Biochemist: What is the target, and which sequences do we start from?

Structural biologist: It is a bacterial acyltransferase, paired with a helical minibinder of 63 residues.

Target: MHFKTTNEIIVKRKLGHVGKNVDVRPHVFLSGTKNIFISDNVTIRHECSINAPSGKDTKEGKVYIEDNVLIAQYVIITSNLHQFKNPNIPVSNQSETAKTVRIKKGAWIGARAIILPGVTIGENSIVGAGAVVTKDVPPMAIVGGVPAKLLKYRDSGELE

Starting binder: SFIELMEEAERAVAENKEEETFKKRLYSLLEQYAEENGGQLSEDAMSAIFNSMYMRWKARYLN

A model of the two together, with the target as the first chain:
């Protein structure tokens, strides 16, 4: 089985940065790769999508994935949105939002979560499976739901 | 449920090779979910889902 997405990330589509020990699993879709920055020891599980503005390095709309972040399968992360309310209007003629997304070190993003533009996911926080995150997540927080809300804070022992 | 919505969206990608049929099915799924759930899913979230599924659809059938 060929996993073209992983090979294409390294060969055809250059990330803004990619650190050491980055594991990008099959069928991960990356758009706007010059505006996506991945640090060390990051895992991105299968079928994830990470979308940033296309073209050259932009002032806003970056996606930063810091050290030791785990992103589970089917996660959608976007720093860039085109409004689509009317499918008969071309996307290029609709307003676009670009706001930087930052997933800080040690965060764990649960399967099928959605991270919207402008959101910062705090250090060592956990985003529950299926959560739709519209606002910043504090460090050490566990959030879940649609829209995501604070459920509790992690104990320091959970980091071990 | 939201998980069921996302599973249906993924099925729409897998089952619909014709572009306009796919778009209409995905749009209908999102509208139905929004109607049934009183706007719990913001328009920005629905746009993110639509754009992501459409990008995946293009990668599967056009590339």
């Amino acid at each position: 089985m060929h996993f073209k997405t992983t090979n294409e990330i390294i060969v055809k589509r250059k990330l803004g940065h990619v650190g050491k020990n980055v594991d990008v699993r099959p069928h991960v879709f990356l758009s706007g790769t010059k505006n996506i920055f991945i640090s060390d020891n990051v895992t991105i599980r299968h079928e994830c999508s990470i979308n940033a503005p296309s073209g050259k390095d932009t002032k806003e709309g970056k996606v930063y994935i810091e050290d030791n972040v785990l992103i589970a399968q089917y996660v959608i992360i976007t720093s860039n949105l085109h409004q689509f309310k009317n499918p008969n209007i071309p996307v290029s003629n609709q307003s676009e939002t670009a706001k930087t997304v930052r997933i800080k070190k040690g965060a764990w993003i649960g399967a099928r979560a959605i991270i919207l533009p402008g959101v910062t996911i705090g250090e060592n926080s956990i985003v529950g499976a299926g959560a739709v995150v519209t606002k910043d997540v504090p460090p050490m927080a566990i959030v879940g739901g649609v829209p995501a809300k604070l459920l509790k804070y992690r104990d320091s022992g959970e980091l071990e | 449920s939201f998980i069921e919505l996302m599973e249906e969206a993924e099925r729409a990608v897998a089952e619909n090779k014709e572009e306009e049929t796919f778009k209409k099915r995905l749009y209908s799924l999102l509208e139905q979910y929004a109607e049934e759930n009183g706007g719990q899913l913001s328009e920005d979230a629905m746009s993110a889902i639509f754009n992501s599924m459409y990008m995946r659809w293009k990668a599967r059938y056009l590339n």

Every binding verdict here rests on computed assessments of predicted structures; nothing is measured.

Biochemist: Where does the binder sit?

Structural biologist: Across target strands bearing Phe29, Ser49 and Ile76, and loops bearing Glu47, Leu81, His82, Phe84, Ile114 and Val146. The binder's third helix supplies most contacts. Each step mutates the binder and is compared with the parent sequence, the best design so far.

Biochemist: Is binding lost with phenylalanine in place of Gln40 and glutamine in place of Ala48?

Structural biologist: Yes, predicted binding falls sharply, and no reliable pose emerges. Loop residue Gln40 grazes target Val146, while Ala48, in helix three, lies close to target Ile76, Leu81 and Ile114. Glutamine may be too bulky for that hydrophobic spot, but either mutation could be responsible.

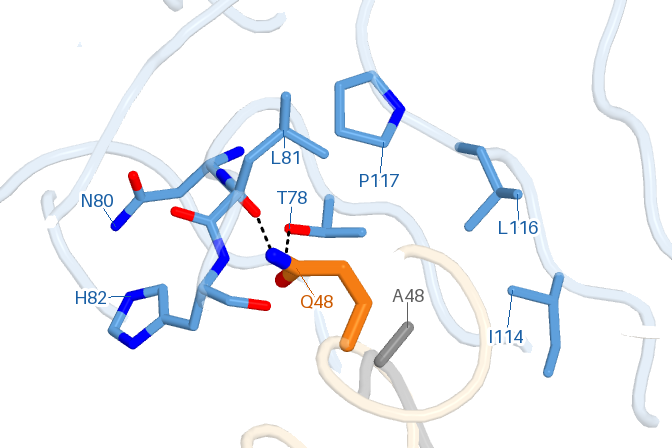
Glutamine in place of binder Ala48 near target Thr78, Leu81 and Ile114, with the old side chain gray, the new one orange and target residues blue. Only one of the repeated predictions is pictured each time, with dashes for its possible hydrogen bonds; the text counts only contacts that most of the models share.

Biochemist: What is the expected effect of phenylalanine in place of Tyr27?

Structural biologist: Essentially none is expected, so tyrosine stays. This second-helix ring still rests against target Phe84 and Pro87, but loses its hydrogen bond to the backbone of target Lys85. That bond apparently adds little.

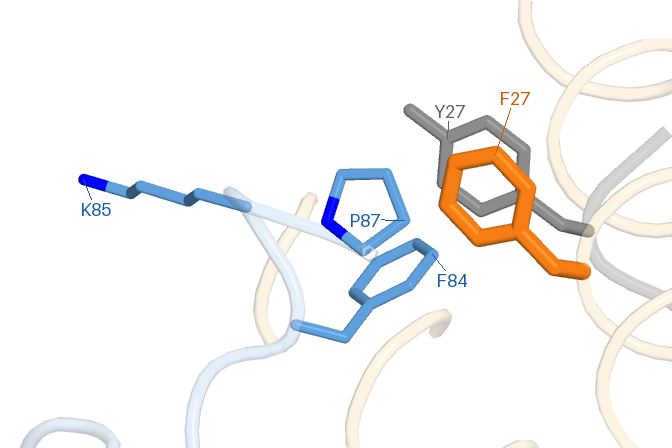
Phenylalanine in place of binder Tyr27, with target Phe84, Lys85 and Pro87.

Biochemist: How would you classify lysine in place of both Met46 and Arg56?

Structural biologist: Strongly enhancing, by prediction, and this becomes the parent sequence. In helix three, Lys46 lies against target Phe84 as methionine did. Lys56 keeps the salt bridge and backbone hydrogen bond to target Glu47, drops arginine's bonds to His27, Cys48 and Ser49, and gains contact with Phe29. Binder Glu10 loses its salt bridge to target Arg112 and nears the like-charged Glu47. These contacts don't readily explain the gain, and neither lysine can take sole credit.

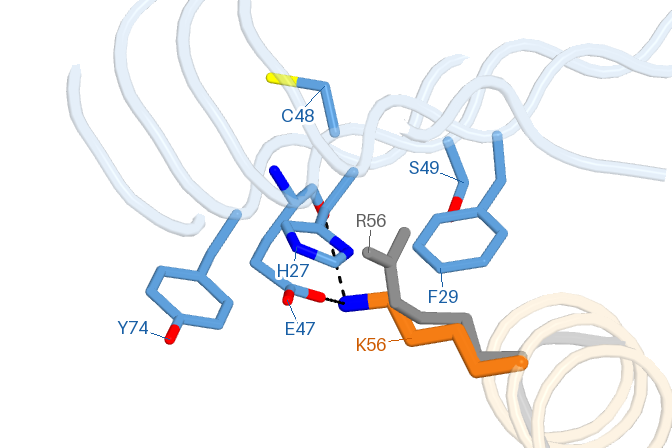
Lysine in place of binder Arg56, with target Phe29, Glu47 and Ser49.

Biochemist: Does binding suffer with aspartate in place of Lys46?

Structural biologist: Yes, it is predicted to decline. Aspartate still touches target Phe84, but binder Tyr27 loses contact with target Pro87. A short, negative side chain probably suits this aromatic neighbor less well than lysine's long one.

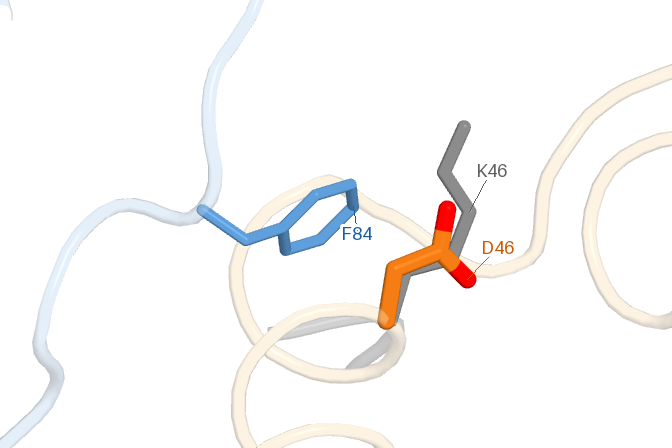
Aspartate in place of binder Lys46, beside target Phe84.

Biochemist: What should I expect from glutamine in place of Lys24 and isoleucine in place of Leu30?

Structural biologist: Much weaker predicted binding. Both sit in helix two. Lys24 has no lasting target contact, whereas glutamine reaches target Pro87 and hydrogen-bonds to Asn88. Isoleucine meets target Phe84 as leucine did. The contacts don't account for the drop.

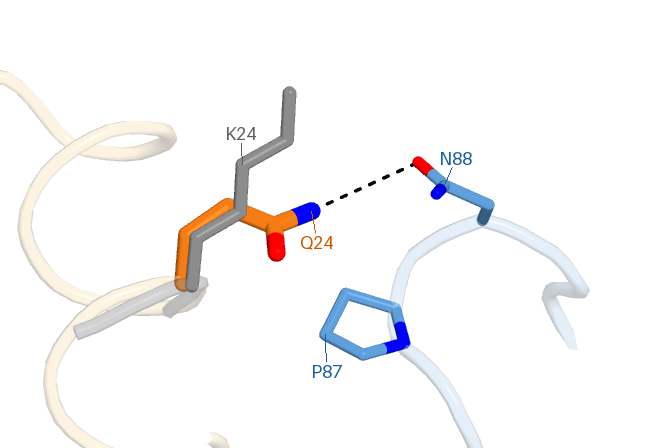
Glutamine in place of binder Lys24, with target Pro87 and Asn88.

Biochemist: Is aspartate in place of Tyr27, with methionine in place of Ala48, enhancing, neutral or detrimental?

Structural biologist: Severely detrimental in the prediction. Tyrosine lies along the target loop from Phe84 to Pro87; aspartate lets go of it, and binder Lys46 loses Phe84 too. Met48 presses against target Ile76, Leu81, Ile114 and their neighbors. The missing ring, crowding by methionine, or both could be the cause.

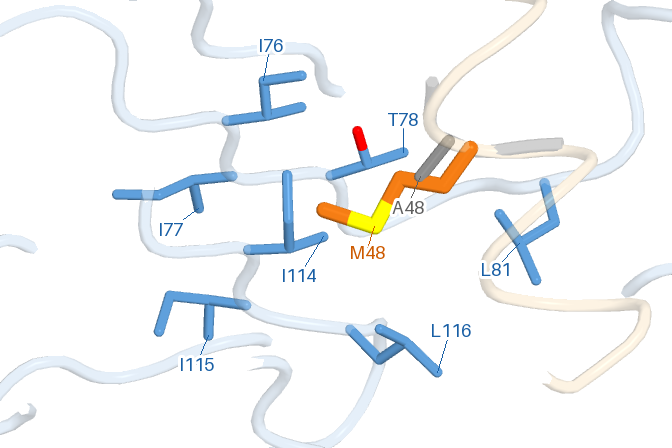
Methionine in place of binder Ala48, among target Ile76, Leu81, Ile114 and Leu116.

Biochemist: Do we lose binding with tryptophan in place of Leu30 and proline in place of Asp44?

Structural biologist: No, predicted binding is preserved, and the parent sequence stands. Trp30 gives up leucine's contact with target Phe84. Pro44, early in helix three, trades contact with target Leu81 for a brush with Leu116. Neither original contact looks essential.

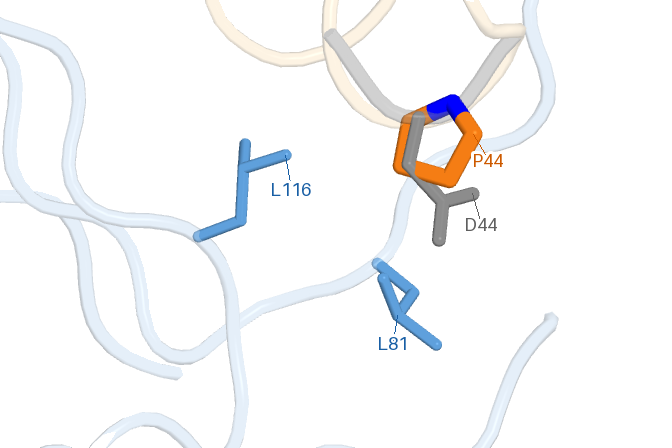
Proline in place of binder Asp44, with target Leu81 and Leu116.

Biochemist: And the expected effect of isoleucine in place of Leu30, alone?

Structural biologist: It is expected to diminish binding greatly, enough to explain the drop when it accompanied Gln24. Both side chains touch target Phe84, so contacts give no reason. Since the much larger tryptophan was tolerated, isoleucine's branching near the backbone may be what disturbs helix two.

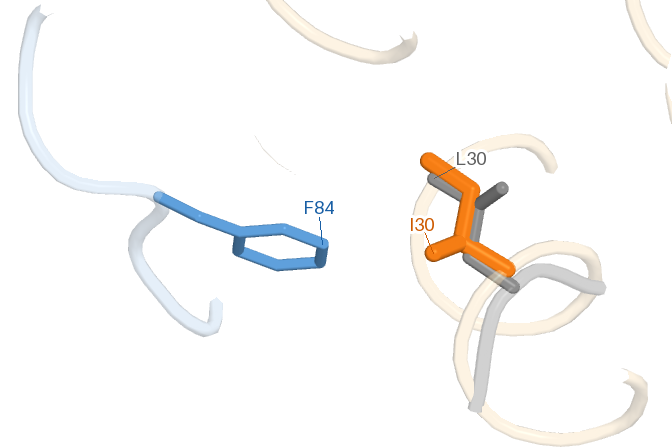
Isoleucine in place of binder Leu30, beside target Phe84.

Biochemist: Which class does glutamine in place of Lys24 fall into, by itself?

Structural biologist: Neutral, as modelled, so it isn't kept. Glutamine hydrogen-bonds to target Asn88, where lysine made no stable contact. Such a peripheral bond may only repay the cost of displacing water.

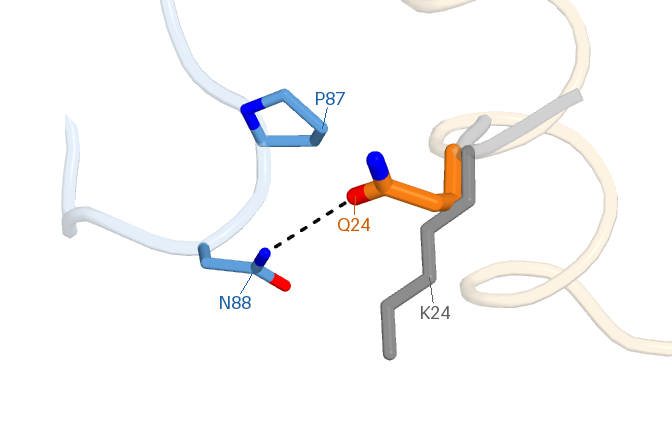
Glutamine alone in place of binder Lys24, with target Pro87 and Asn88.

Biochemist: Is binding lost with methionine in place of both Lys46 and Ser52?

Structural biologist: Yes, the predicted loss is large, with no dependable pose. Ser52, in helix three, hydrogen-bonds to target Ser49 and nestles against Ile76, where methionine may not fit. Met46 already lay against target Phe84 in the starting design, making position 52 the likelier cause, though this step doesn't isolate it.

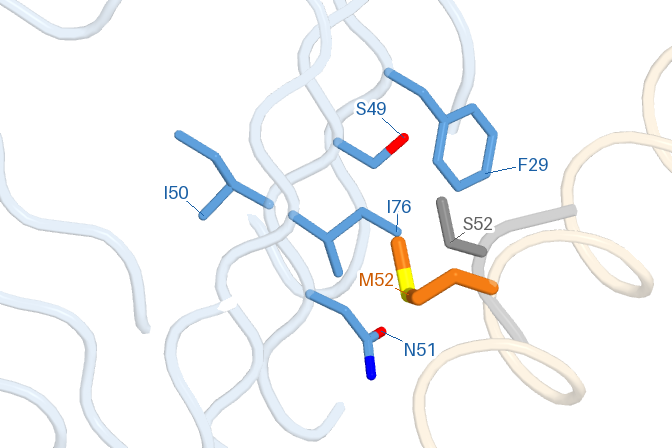
Methionine in place of binder Ser52, with target Phe29, Ser49 and Ile76.

Biochemist: What is expected of leucine in place of Met6?

Structural biologist: It is expected to enhance binding, and it enters the parent sequence. In helix one, methionine only skims target Ile76 and Arg112; leucine settles against Arg112. The less flexible leucine may fit better along arginine's hydrocarbon stem.

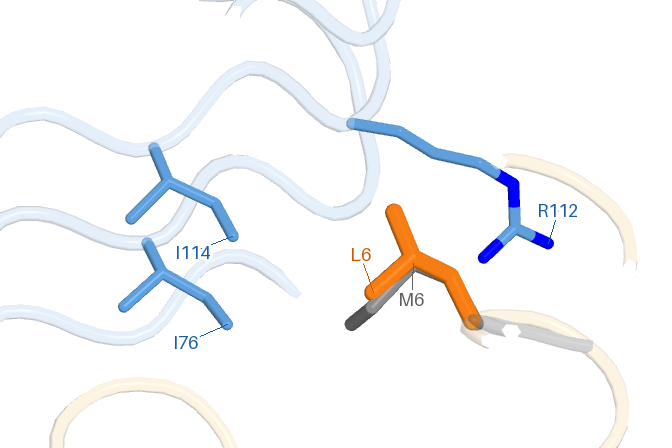
Leucine in place of binder Met6, with target Ile76, Arg112 and Ile114.

Biochemist: How do you classify alanine in place of both Asp44 and Ser52?

Structural biologist: Detrimental to predicted affinity. Ala44 only grazes target Leu81, which aspartate rested against. Ala52 keeps contact with target Ile76 but cannot hydrogen-bond to Ser49. Given that proline was tolerated at 44, the missing hydroxyl is my suspect.

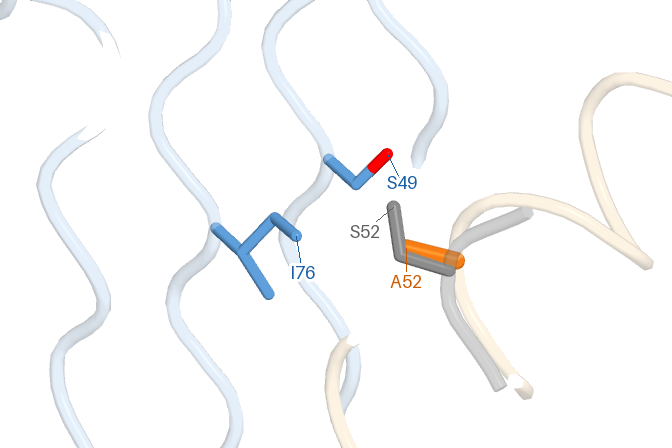
Alanine in place of binder Ser52, with target Ser49 and Ile76.

Biochemist: Does binding decline with tryptophan in place of Glu10 and serine in place of Asn51?

Structural biologist: Yes, steeply in the prediction, and the pose becomes uncertain. Glu10, in helix one, leans on target Tyr74, while binder Asn51, in helix three, hydrogen-bonds to the backbone of target His82. Tryptophan may be too large or serine too short; I can't separate them.

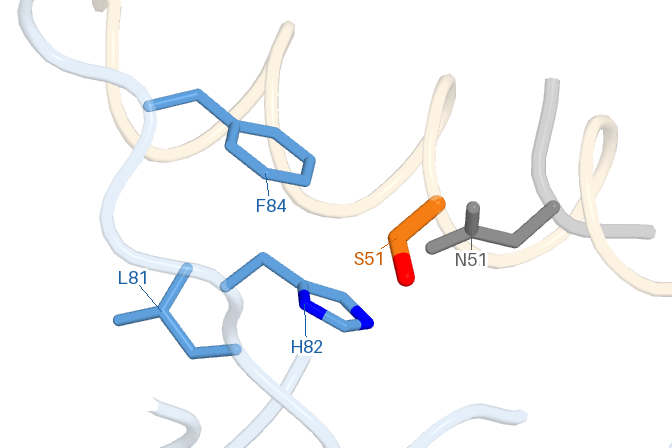
Serine in place of binder Asn51, with target Leu81, His82 and Phe84.

Biochemist: What effect is expected from glutamate in place of Gln40 and serine in place of Tyr54?

Structural biologist: Far weaker binding is expected, with no trustworthy pose. Gln40 only brushes target Val146, and Tyr54, in helix three, has no persistent target contact, so the interface explains little. A charge beside valine could be costly, or tyrosine may support the binder's own fold.

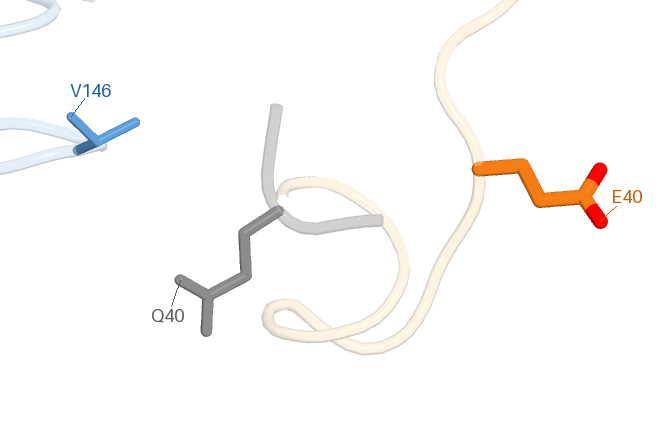
Glutamate in place of binder Gln40, laid onto the parent's pose beside target Val146.

Biochemist: Classify alanine in place of Asp44 together with aspartate in place of Asn51.

Structural biologist: Neutral by prediction, so neither is kept. Ala44 again loosens contact with target Leu81, while Asp51 hydrogen-bonds to target His82, whose backbone asparagine bonded. Ala44's acceptability here strengthens the suspicion that Ala52 caused the earlier decline.

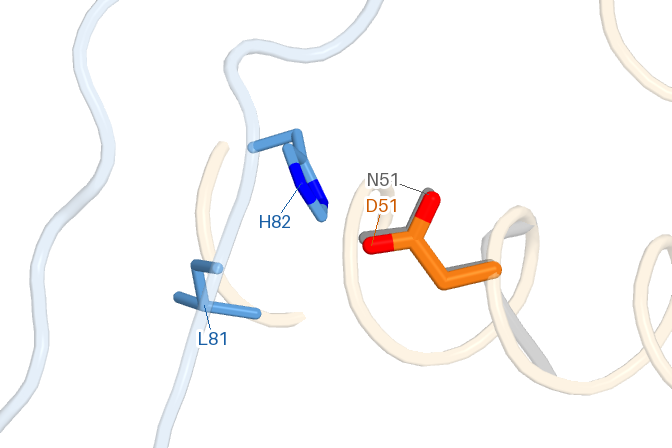
Aspartate in place of binder Asn51, with target Leu81 and His82.

Biochemist: Is binding lost with proline in place of Met55 and arginine in place of Lys56?

Structural biologist: Yes, predicted binding drops heavily, leaving no credible pose. Met55 covers target Phe29, Ser31 and Asn51, and Lys56 pairs with target Glu47. Arginine made that salt bridge in the starting design, so I mainly suspect proline, which lacks a backbone amide hydrogen and probably disrupts helix three.

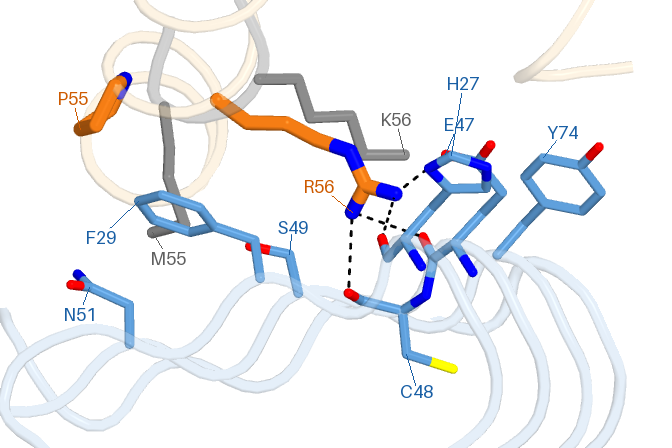
Proline in place of binder Met55 and arginine in place of Lys56, with target Phe29, Glu47 and Asn51.

Biochemist: What do you expect from glutamine in place of Lys24 with proline in place of Gly38?

Structural biologist: Stronger predicted binding, and both join the parent sequence. Neither position holds a steady target contact, before or after. Binder Gln40 now rests on target Val146, and binder Leu30 leaves target Phe84. Since Gln24 alone was neutral in an earlier parent, proline may help by stiffening the loop before helix three, but it isn't tested alone.

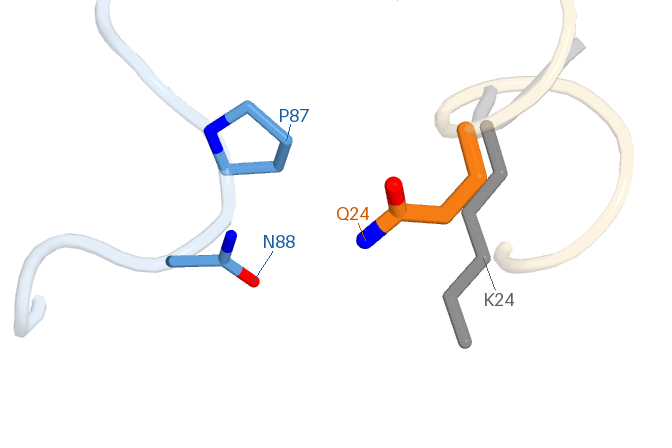
Glutamine in place of binder Lys24, with target Pro87 and Asn88.

Biochemist: Which design comes out best overall?

Structural biologist: That last one, carrying Leu6, Gln24, Pro38, Lys46 and Lys56. It has a confidently modelled interface and is predicted to bind far better than the start.

Final binder: SFIELLEEAERAVAENKEEETFKQRLYSLLEQYAEENPGQLSEDAKSAIFNSMYMKWKARYLN

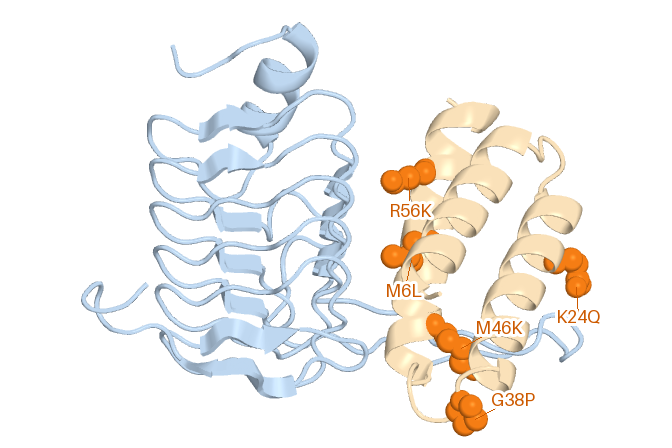
The final complex, with the target pale blue, the binder pale orange and side chains that differ from the start as orange spheres.

Biochemist: So what does this target want from a binder?

Structural biologist: The predictions favor covering its hydrophobic patches. Binder Tyr27, Lys46, Ser47 and Phe50 surround target Phe84, with an aromatic ring apparently suiting 27 and a long side chain 46. Binder Phe2 and Ile49 cover target Ile114, leucine at 6 lies along target Arg112, and binder Met55 and Ala59 cover target Phe29.

Among polar contacts, they favor lysine at 56 for target Glu47, serine at 52 for target Ser49, and asparagine or aspartate at 51 for target His82. Position 44 is forgiving, and proline may help at 38.

They disfavor isoleucine at 30 and aspartate at 46. Less certainly, because these mutations came in pairs, they argue against bulk at 48 or 52, losing the ring at 27, and proline at 55.